Designing a nanobody against an SseB family protein from Nocardia

The starting design is a 119-residue nanobody (VHH) modelled against an SseB family protein from Nocardia. The target sequence may be a single domain of that protein.

Target: MGDEDGVARFRSEVAAFYAGFGQSELLVSAFRDAVLFVPLTGDDRIFTSEVGGVHWICAFTSVEELAAYWQRRGAVTPPREYRYHTLRGDRLAEYAAGRAKPTGVMVDAVGTTPMAFPPAIQEDQKGTATVGVV

Starting nanobody: QVKLQESGGGLVQPGGSLRLSCASSVPISRILLIGWYRQAPGKQRELVAGITNFGLTNYADSVKGRFTISRDDAKNTVFLQMNSLTTEDTAVYYCNALLPTPRGLQDYWGQGTQVTVSS

Residues are numbered sequentially along each chain, not by an antibody scheme. All structures and outcomes here come from comparing computed models, and none is measured.

The nanobody sits on a largely hydrophobic surface. In CDR1, L32 rests on target M106 and P114, and L33 on target W56 and P118. In CDR2, T52, L56 and N58 gather around target P118, while F54 reaches a patch that includes target F17 and M115. In CDR3, L98 and L105 cover target V51 and W56, and D107 hydrogen-bonds to the backbone of target G52. Framework residues L47 and A60 meet target I121.

Each round edits the nanobody and compares the result with the baseline, the best design so far.

Round 1. What does L98N, in CDR3, do? Prediction: a gain. L98 lies against target V51 and W56, whereas N98 keeps V51 and hydrogen-bonds to W56. Tryptophan has a ring NH that leucine cannot pair with, so a small amide plausibly suits this spot. The pose also shifts, bringing binder L33 to target P119, L47 to P102 and T52 to A116, and taking F54 off F117, so the bond may be only part of the reason. L98N enters the baseline.

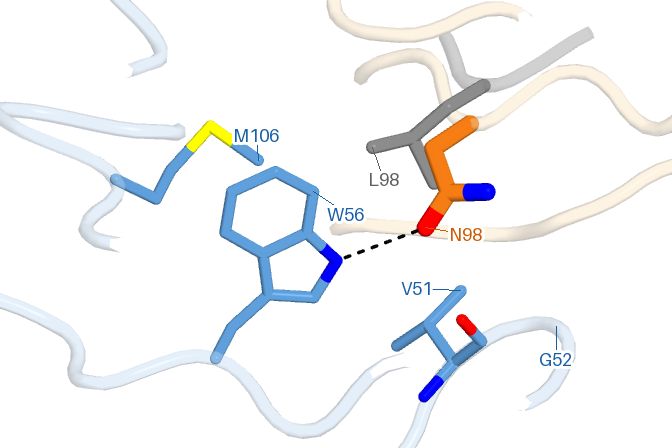
L98N near target V51, G52, W56 and M106, with the old side chain gray, the new one orange and target residues blue. In every panel, a dashed line is a polar contact in that particular model; the description keeps to bonds found in a majority of the models.

Round 2. How do L33R in CDR1 and T52L in CDR2 fare together? Prediction: a large loss. In the baseline, L33 touches target W56 and P119, and T52 fits against target A116, F117 and P118. The variant cannot be placed on the target with confidence. A charge in a nonpolar site or extra bulk at 52 could be responsible, but the pair does not separate them. Neither edit is kept.

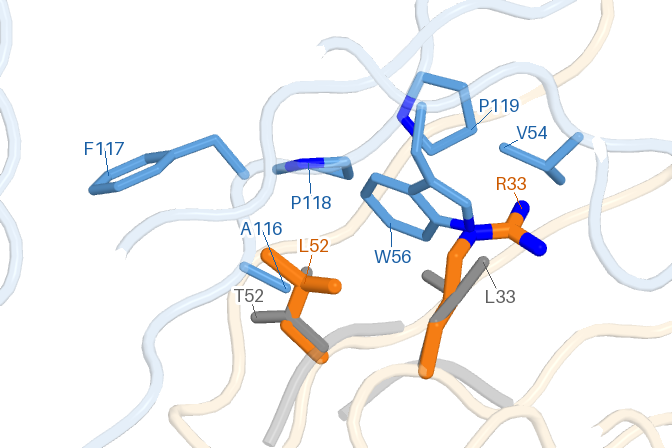
L33R and T52L laid onto the baseline pose, near target W56, A116, F117, P118 and P119.

Round 3. What happens with L105F, in CDR3? Prediction: a much poorer predicted binder. L105 nestles among target V51, W56 and M106, and with phenylalanine no reliable pose emerges. Both side chains are hydrophobic, so the likely trouble is shape: a broad, rigid ring may not fit where a branched chain does. L105 stays.

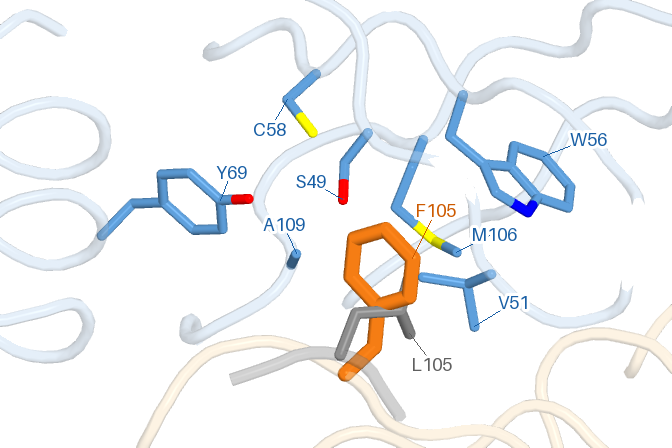
L105F near target V51, W56, M106 and A109.

Round 4. What follows from L32M, in CDR1? Prediction: essentially no change. Methionine keeps leucine's contacts with target M106 and P114 and extends to M115 and A116. The patch seems to accept a longer, flexible nonpolar chain, but touching more residues brings no predicted advantage. The baseline keeps L32.

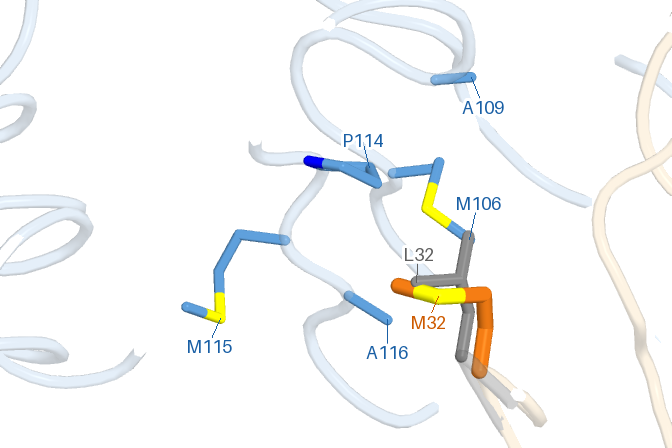
L32M near target M106, P114, M115 and A116.

Round 5. How does T57W, in CDR2, compare? Prediction: about level with the baseline. T57 only grazes target P118. Tryptophan reaches target G132, while binder T52 loses touch with target F117. That such a large ring makes so little difference suggests a position with open space beside it. The edit is set aside.

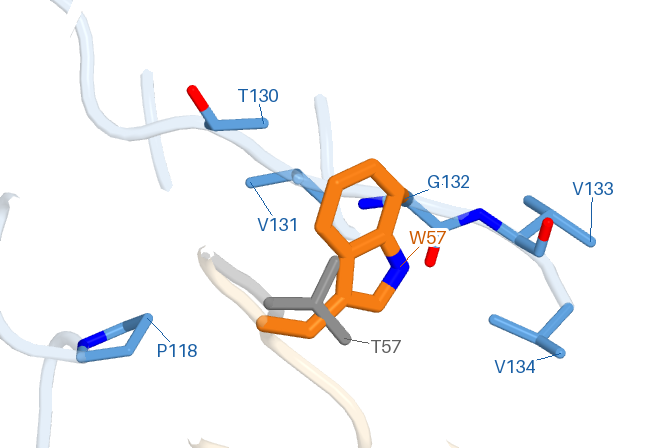
T57W near target P118, G132 and V133.

Round 6. What do the CDR2 edits T52W and N58V do together? Prediction: a large loss. In the baseline, T52 lies along target A116 to P118, and N58 both contacts target P118 and P119 and hydrogen-bonds to their backbone. The variant has no trustworthy pose. Tryptophan may crowd the site, and valine's side chain cannot form hydrogen bonds, so either could contribute. Both are dropped.

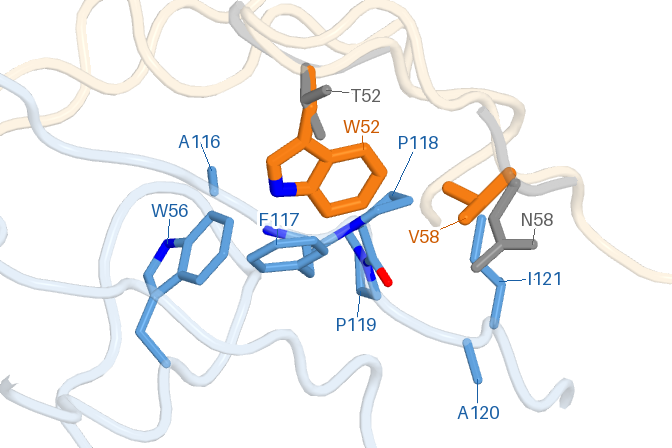
T52W and N58V laid onto the baseline pose, near target A116, F117, P118 and P119.

Round 7. What is the effect of T57V, in CDR2? Prediction: no appreciable change. Valine swaps threonine's hydroxyl for a methyl group and brushes target P118 just as lightly. Binder T52 again loses target F117. With round 5, this suggests that neither size nor polarity matters much at 57, and threonine remains.

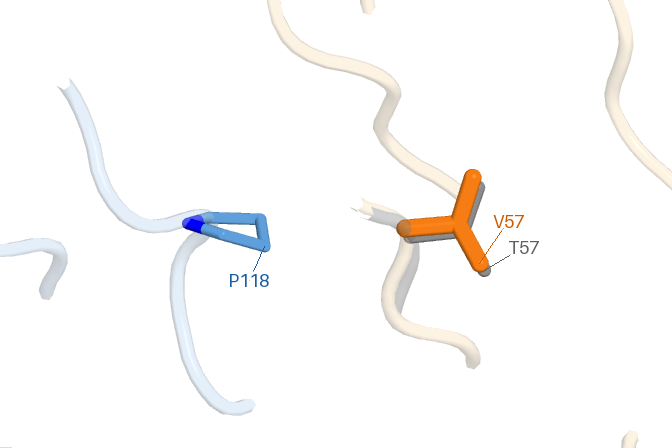
T57V beside target P118.

Round 8. How does Y59F, in CDR2, turn out? Prediction: neither gain nor loss. Tyrosine and phenylalanine both make only glancing contact with target I121. The hydroxyl that distinguishes them appears to do little for the interface. Y59 is retained.

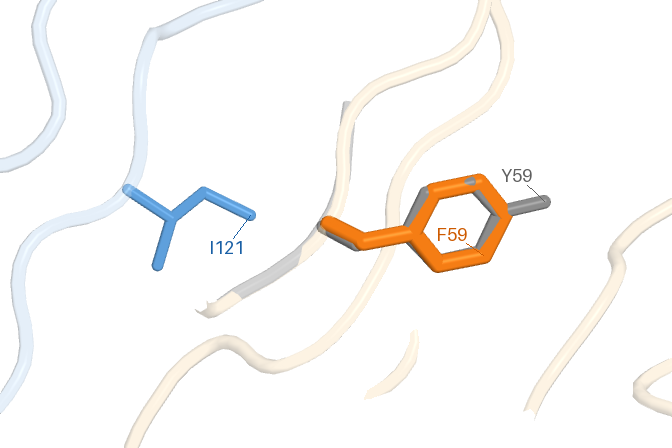
Y59F beside target I121.

Round 9. What comes of T52Y in CDR2 with R103H in CDR3? Prediction: a far poorer predicted binder. T52 sits closely against target A116, F117 and P118, whereas R103 merely skims target R72 and R73. The model finds no dependable placement for the variant. The closer contacts make position 52 the likelier cause, though this pair alone cannot show it. Neither edit goes forward.

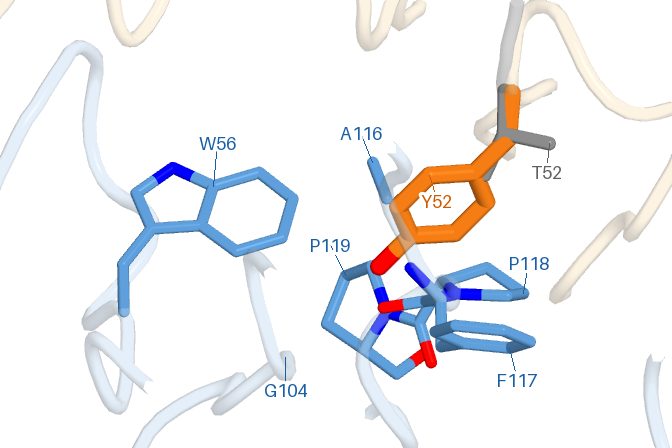
T52Y laid onto the baseline pose, near target W56, A116, F117 and P118.

Round 10. What does T52Y do on its own? Prediction: a large loss. The pose again becomes uncertain, so tyrosine here is enough to produce the result of round 9 without R103H. Leucine, tryptophan and tyrosine are all larger than threonine, and every variant carrying one at 52 loses heavily. The simplest inference is that target A116 to P118 leaves little room. T52 stays.

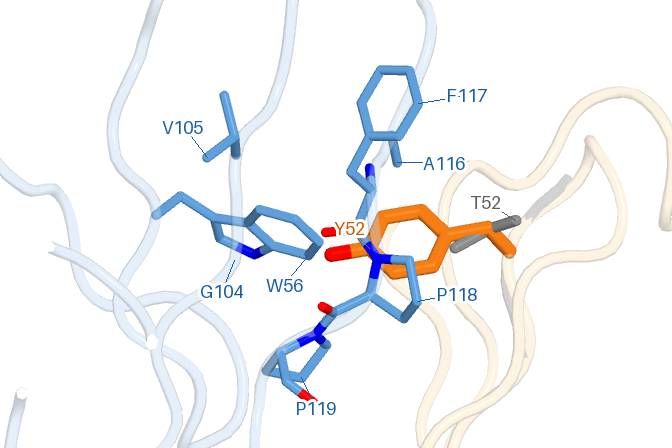
T52Y alone, laid onto the baseline pose, near target A116, F117, P118 and P119.

Round 11. How do N58S in CDR2 and P100K in CDR3 perform together? Prediction: a better predicted binder. Serine gives up asparagine's hydrogen bond to target P118 but still rests on that residue and bonds to the backbone of P119. P100 scarcely reaches target A109, whereas K100 hydrogen-bonds to its backbone. Binder L32 loses target P114, and T52 loses F117. Polar side chains plausibly suit the exposed backbone of these target loops, but neither edit can be credited alone. Both join L98N in the baseline.

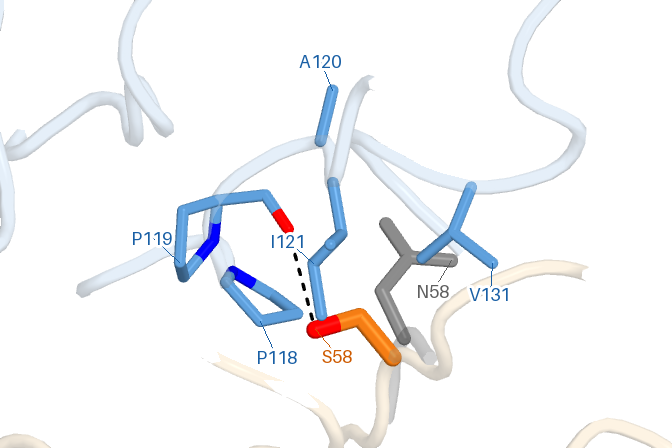
N58S near target P118, P119, A120 and I121.

Round 12. What does F54A, in CDR2, bring? Prediction: a gain. F54 contacts target F17, Y18 and M115, and alanine keeps only F17. Elsewhere, binder N53 gains a hydrogen bond to the backbone of target P114, L32 regains P114 and T52 regains F117. Binder L33 loses target P118, and K100 loses its bond to A109. Removing the ring may let CDR2 settle closer, which would outweigh the lost hydrophobic contact. F54A is carried forward.

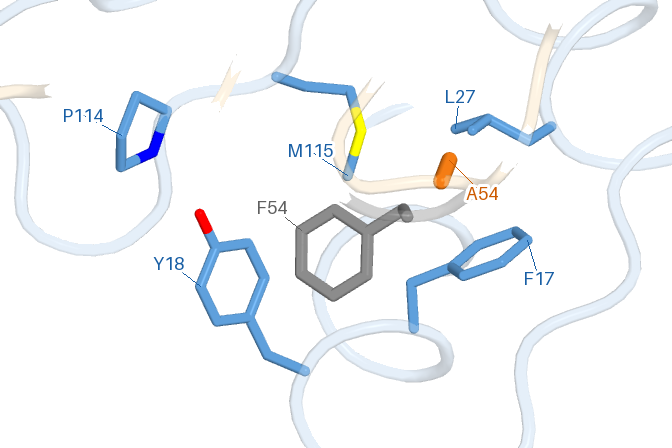
F54A near target F17, Y18, P114 and M115.

Round 13. What results from L33I, in CDR1? Prediction: a large loss. Isoleucine still touches target W56 but meets P118 in place of P119. In the framework, binder Y37 moves its hydrogen bond from the backbone of target G53 to G52, W109 reaches G52, and L47 leaves target P102. Isoleucine matches leucine in size but branches nearer the backbone, which may nudge the whole binder out of position. L33 is kept.

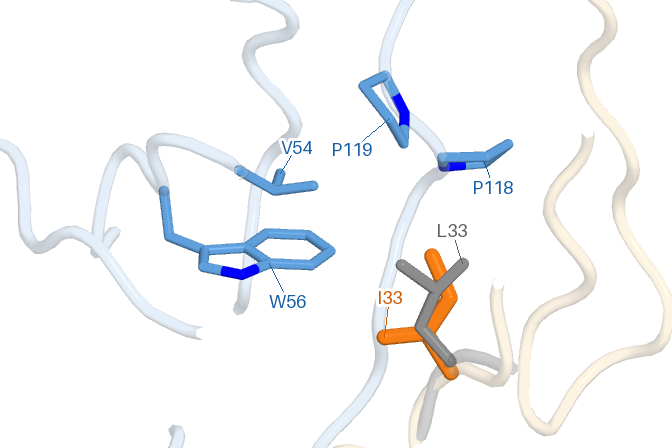
L33I near target V54, W56, P118 and P119.

Round 14. How does the design respond to D107E, in CDR3? Prediction: a much poorer predicted binder. Glutamate preserves aspartate's contact and backbone hydrogen bond with target G52 but no longer touches V51. Binder Y37 loses target G53, including its hydrogen bond, and L47 loses P119. The charge is unchanged, so the extra length probably holds this target loop at a less favorable distance. The baseline retains D107.

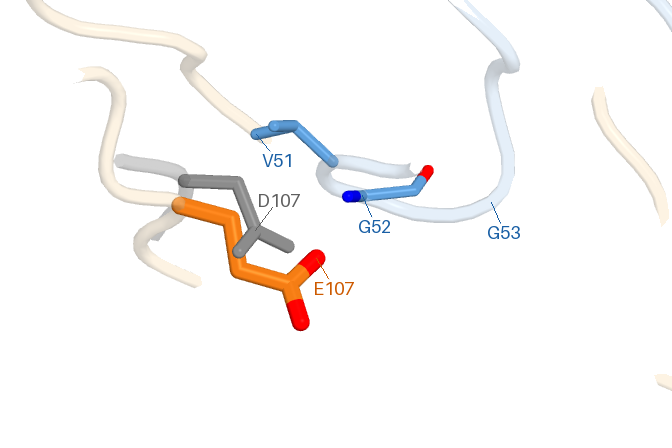
D107E near target V51, G52 and G53.

Round 15. What do L32V in CDR1 and Y59Q in CDR2 do as a pair? Prediction: a large loss. V32 touches target M106 and P114 as leucine does, and Q59 stays at the fringe of target I121, so their own contacts do not explain the result. Binder Y37 again switches from target G53 to G52, L105 loses A109, K100 meets P114 and W109 meets G52. The shorter valine may alter how the binder seats, but it is not tested alone. Both edits are discarded.

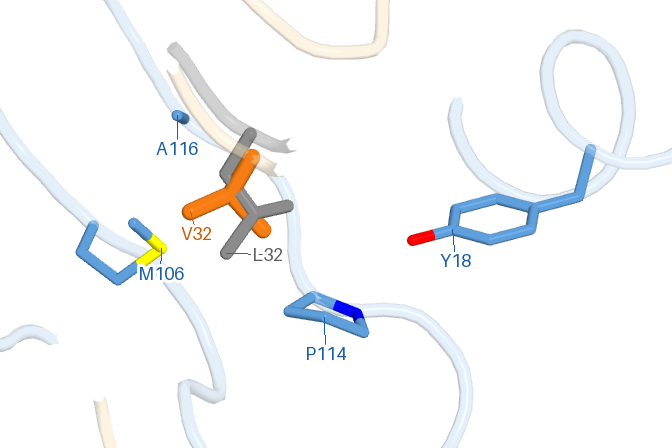
L32V near target Y18, M106, P114 and A116.

Round 16. How does Y59F fare on the current baseline? Prediction: about the same as the baseline. As in round 8, either ring only just reaches target I121. The nearby N58S and F54A edits have apparently given the hydroxyl no new role. Tyrosine stays.

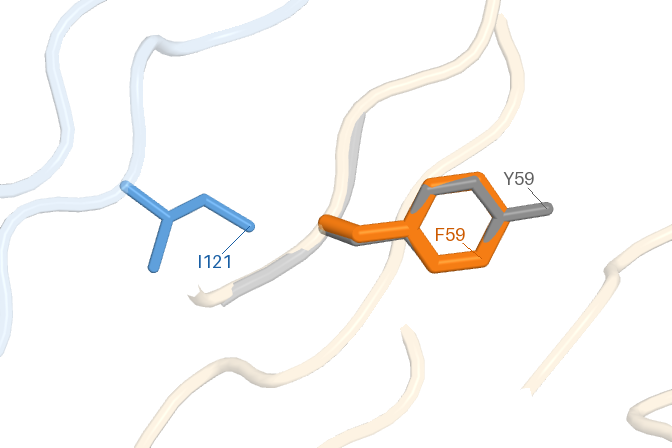
Y59F in the current baseline, beside target I121.

Round 17. What happens with L56V in CDR2 and Q106M in CDR3? Prediction: a large loss. L56 spans target V28, F117 and P118, and the shorter valine misses F117. Position 106 hardly touches target V51 either way. Binder Y37 trades its bond to target G53 for one to G52, L47 loses P119, and the backbone of A54 gains a bond to target S24. Reduced hydrophobic reach at 56 is a plausible cause, though Q106M cannot be excluded. Neither is adopted.

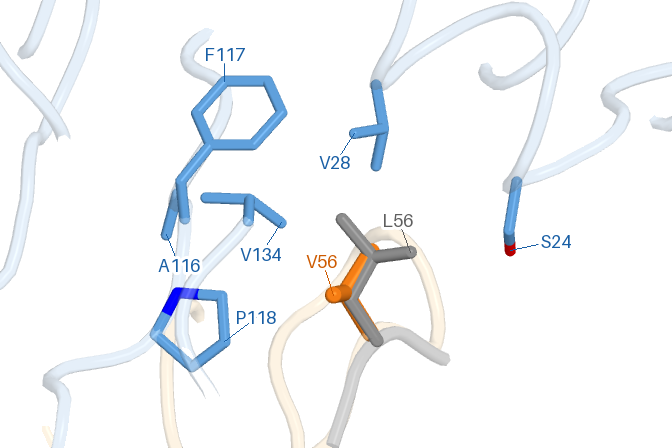
L56V near target S24, V28, F117 and P118.

Round 18. What does Y59V, in CDR2, do? Prediction: little difference. Valine is as marginal to target I121 as tyrosine. Binder S58 picks up I121, while L47 loses target P119. Even the aromatic ring seems dispensable at 59, and the baseline is unchanged.

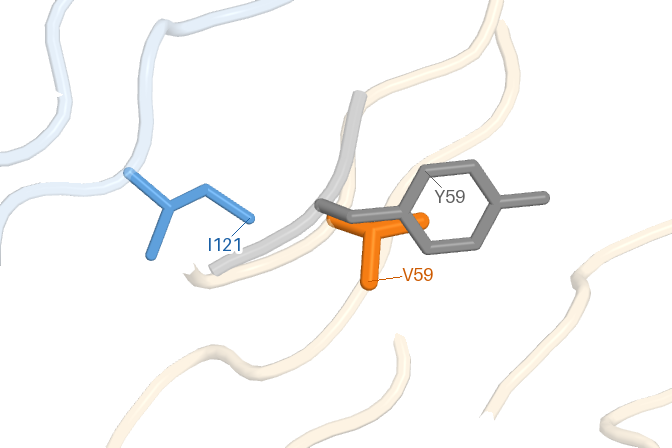
Y59V beside target I121.

The best design overall is the baseline from round 12, carrying F54A, N58S, L98N and P100K. It is a far better predicted binder than the start, and its interface is modelled with confidence.

Final nanobody: QVKLQESGGGLVQPGGSLRLSCASSVPISRILLIGWYRQAPGKQRELVAGITNAGLTSYADSVKGRFTISRDDAKNTVFLQMNSLTTEDTAVYYCNANLKTPRGLQDYWGQGTQVTVSS

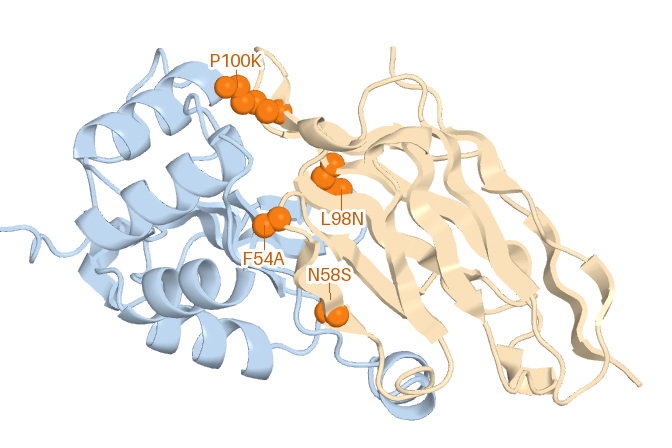
The whole final complex, with the target pale blue, the binder pale orange and side chains that differ from the start shown as orange spheres.

What does this target want from a binder? The predictions favor closely fitted aliphatic side chains on its hydrophobic surface: L33 and L105 around target W56, leucine or methionine at 32 against target M106 and P114, and probably L56 against target V28, F117 and P118. They favor small residues in CDR2, with T52 along target A116 to P118 and A54 beside target F17.

Around that core, they favor polar groups of suitable reach. Binder N98 bonds to target W56, and D107 to the backbone of target G52. Further bonds to the target backbone run from binder N53 to P114 and A116, from S58 to P119 and, in the final model, from K100 to G111, although S58 and K100 are supported only as a pair. The framework contributes too: binder L47 covers target P102, P119 and I121, and Y37 bonds to target G53, a link missing from each large loss after round 12.

The predictions argue against added bulk at binder position 52, phenylalanine at 105, and even the conservative swaps L33I and D107E. Valine at 32 or 56 is suspect but untested alone. Positions 57 and 59 accept the single substitutions tried, without offering a predicted gain.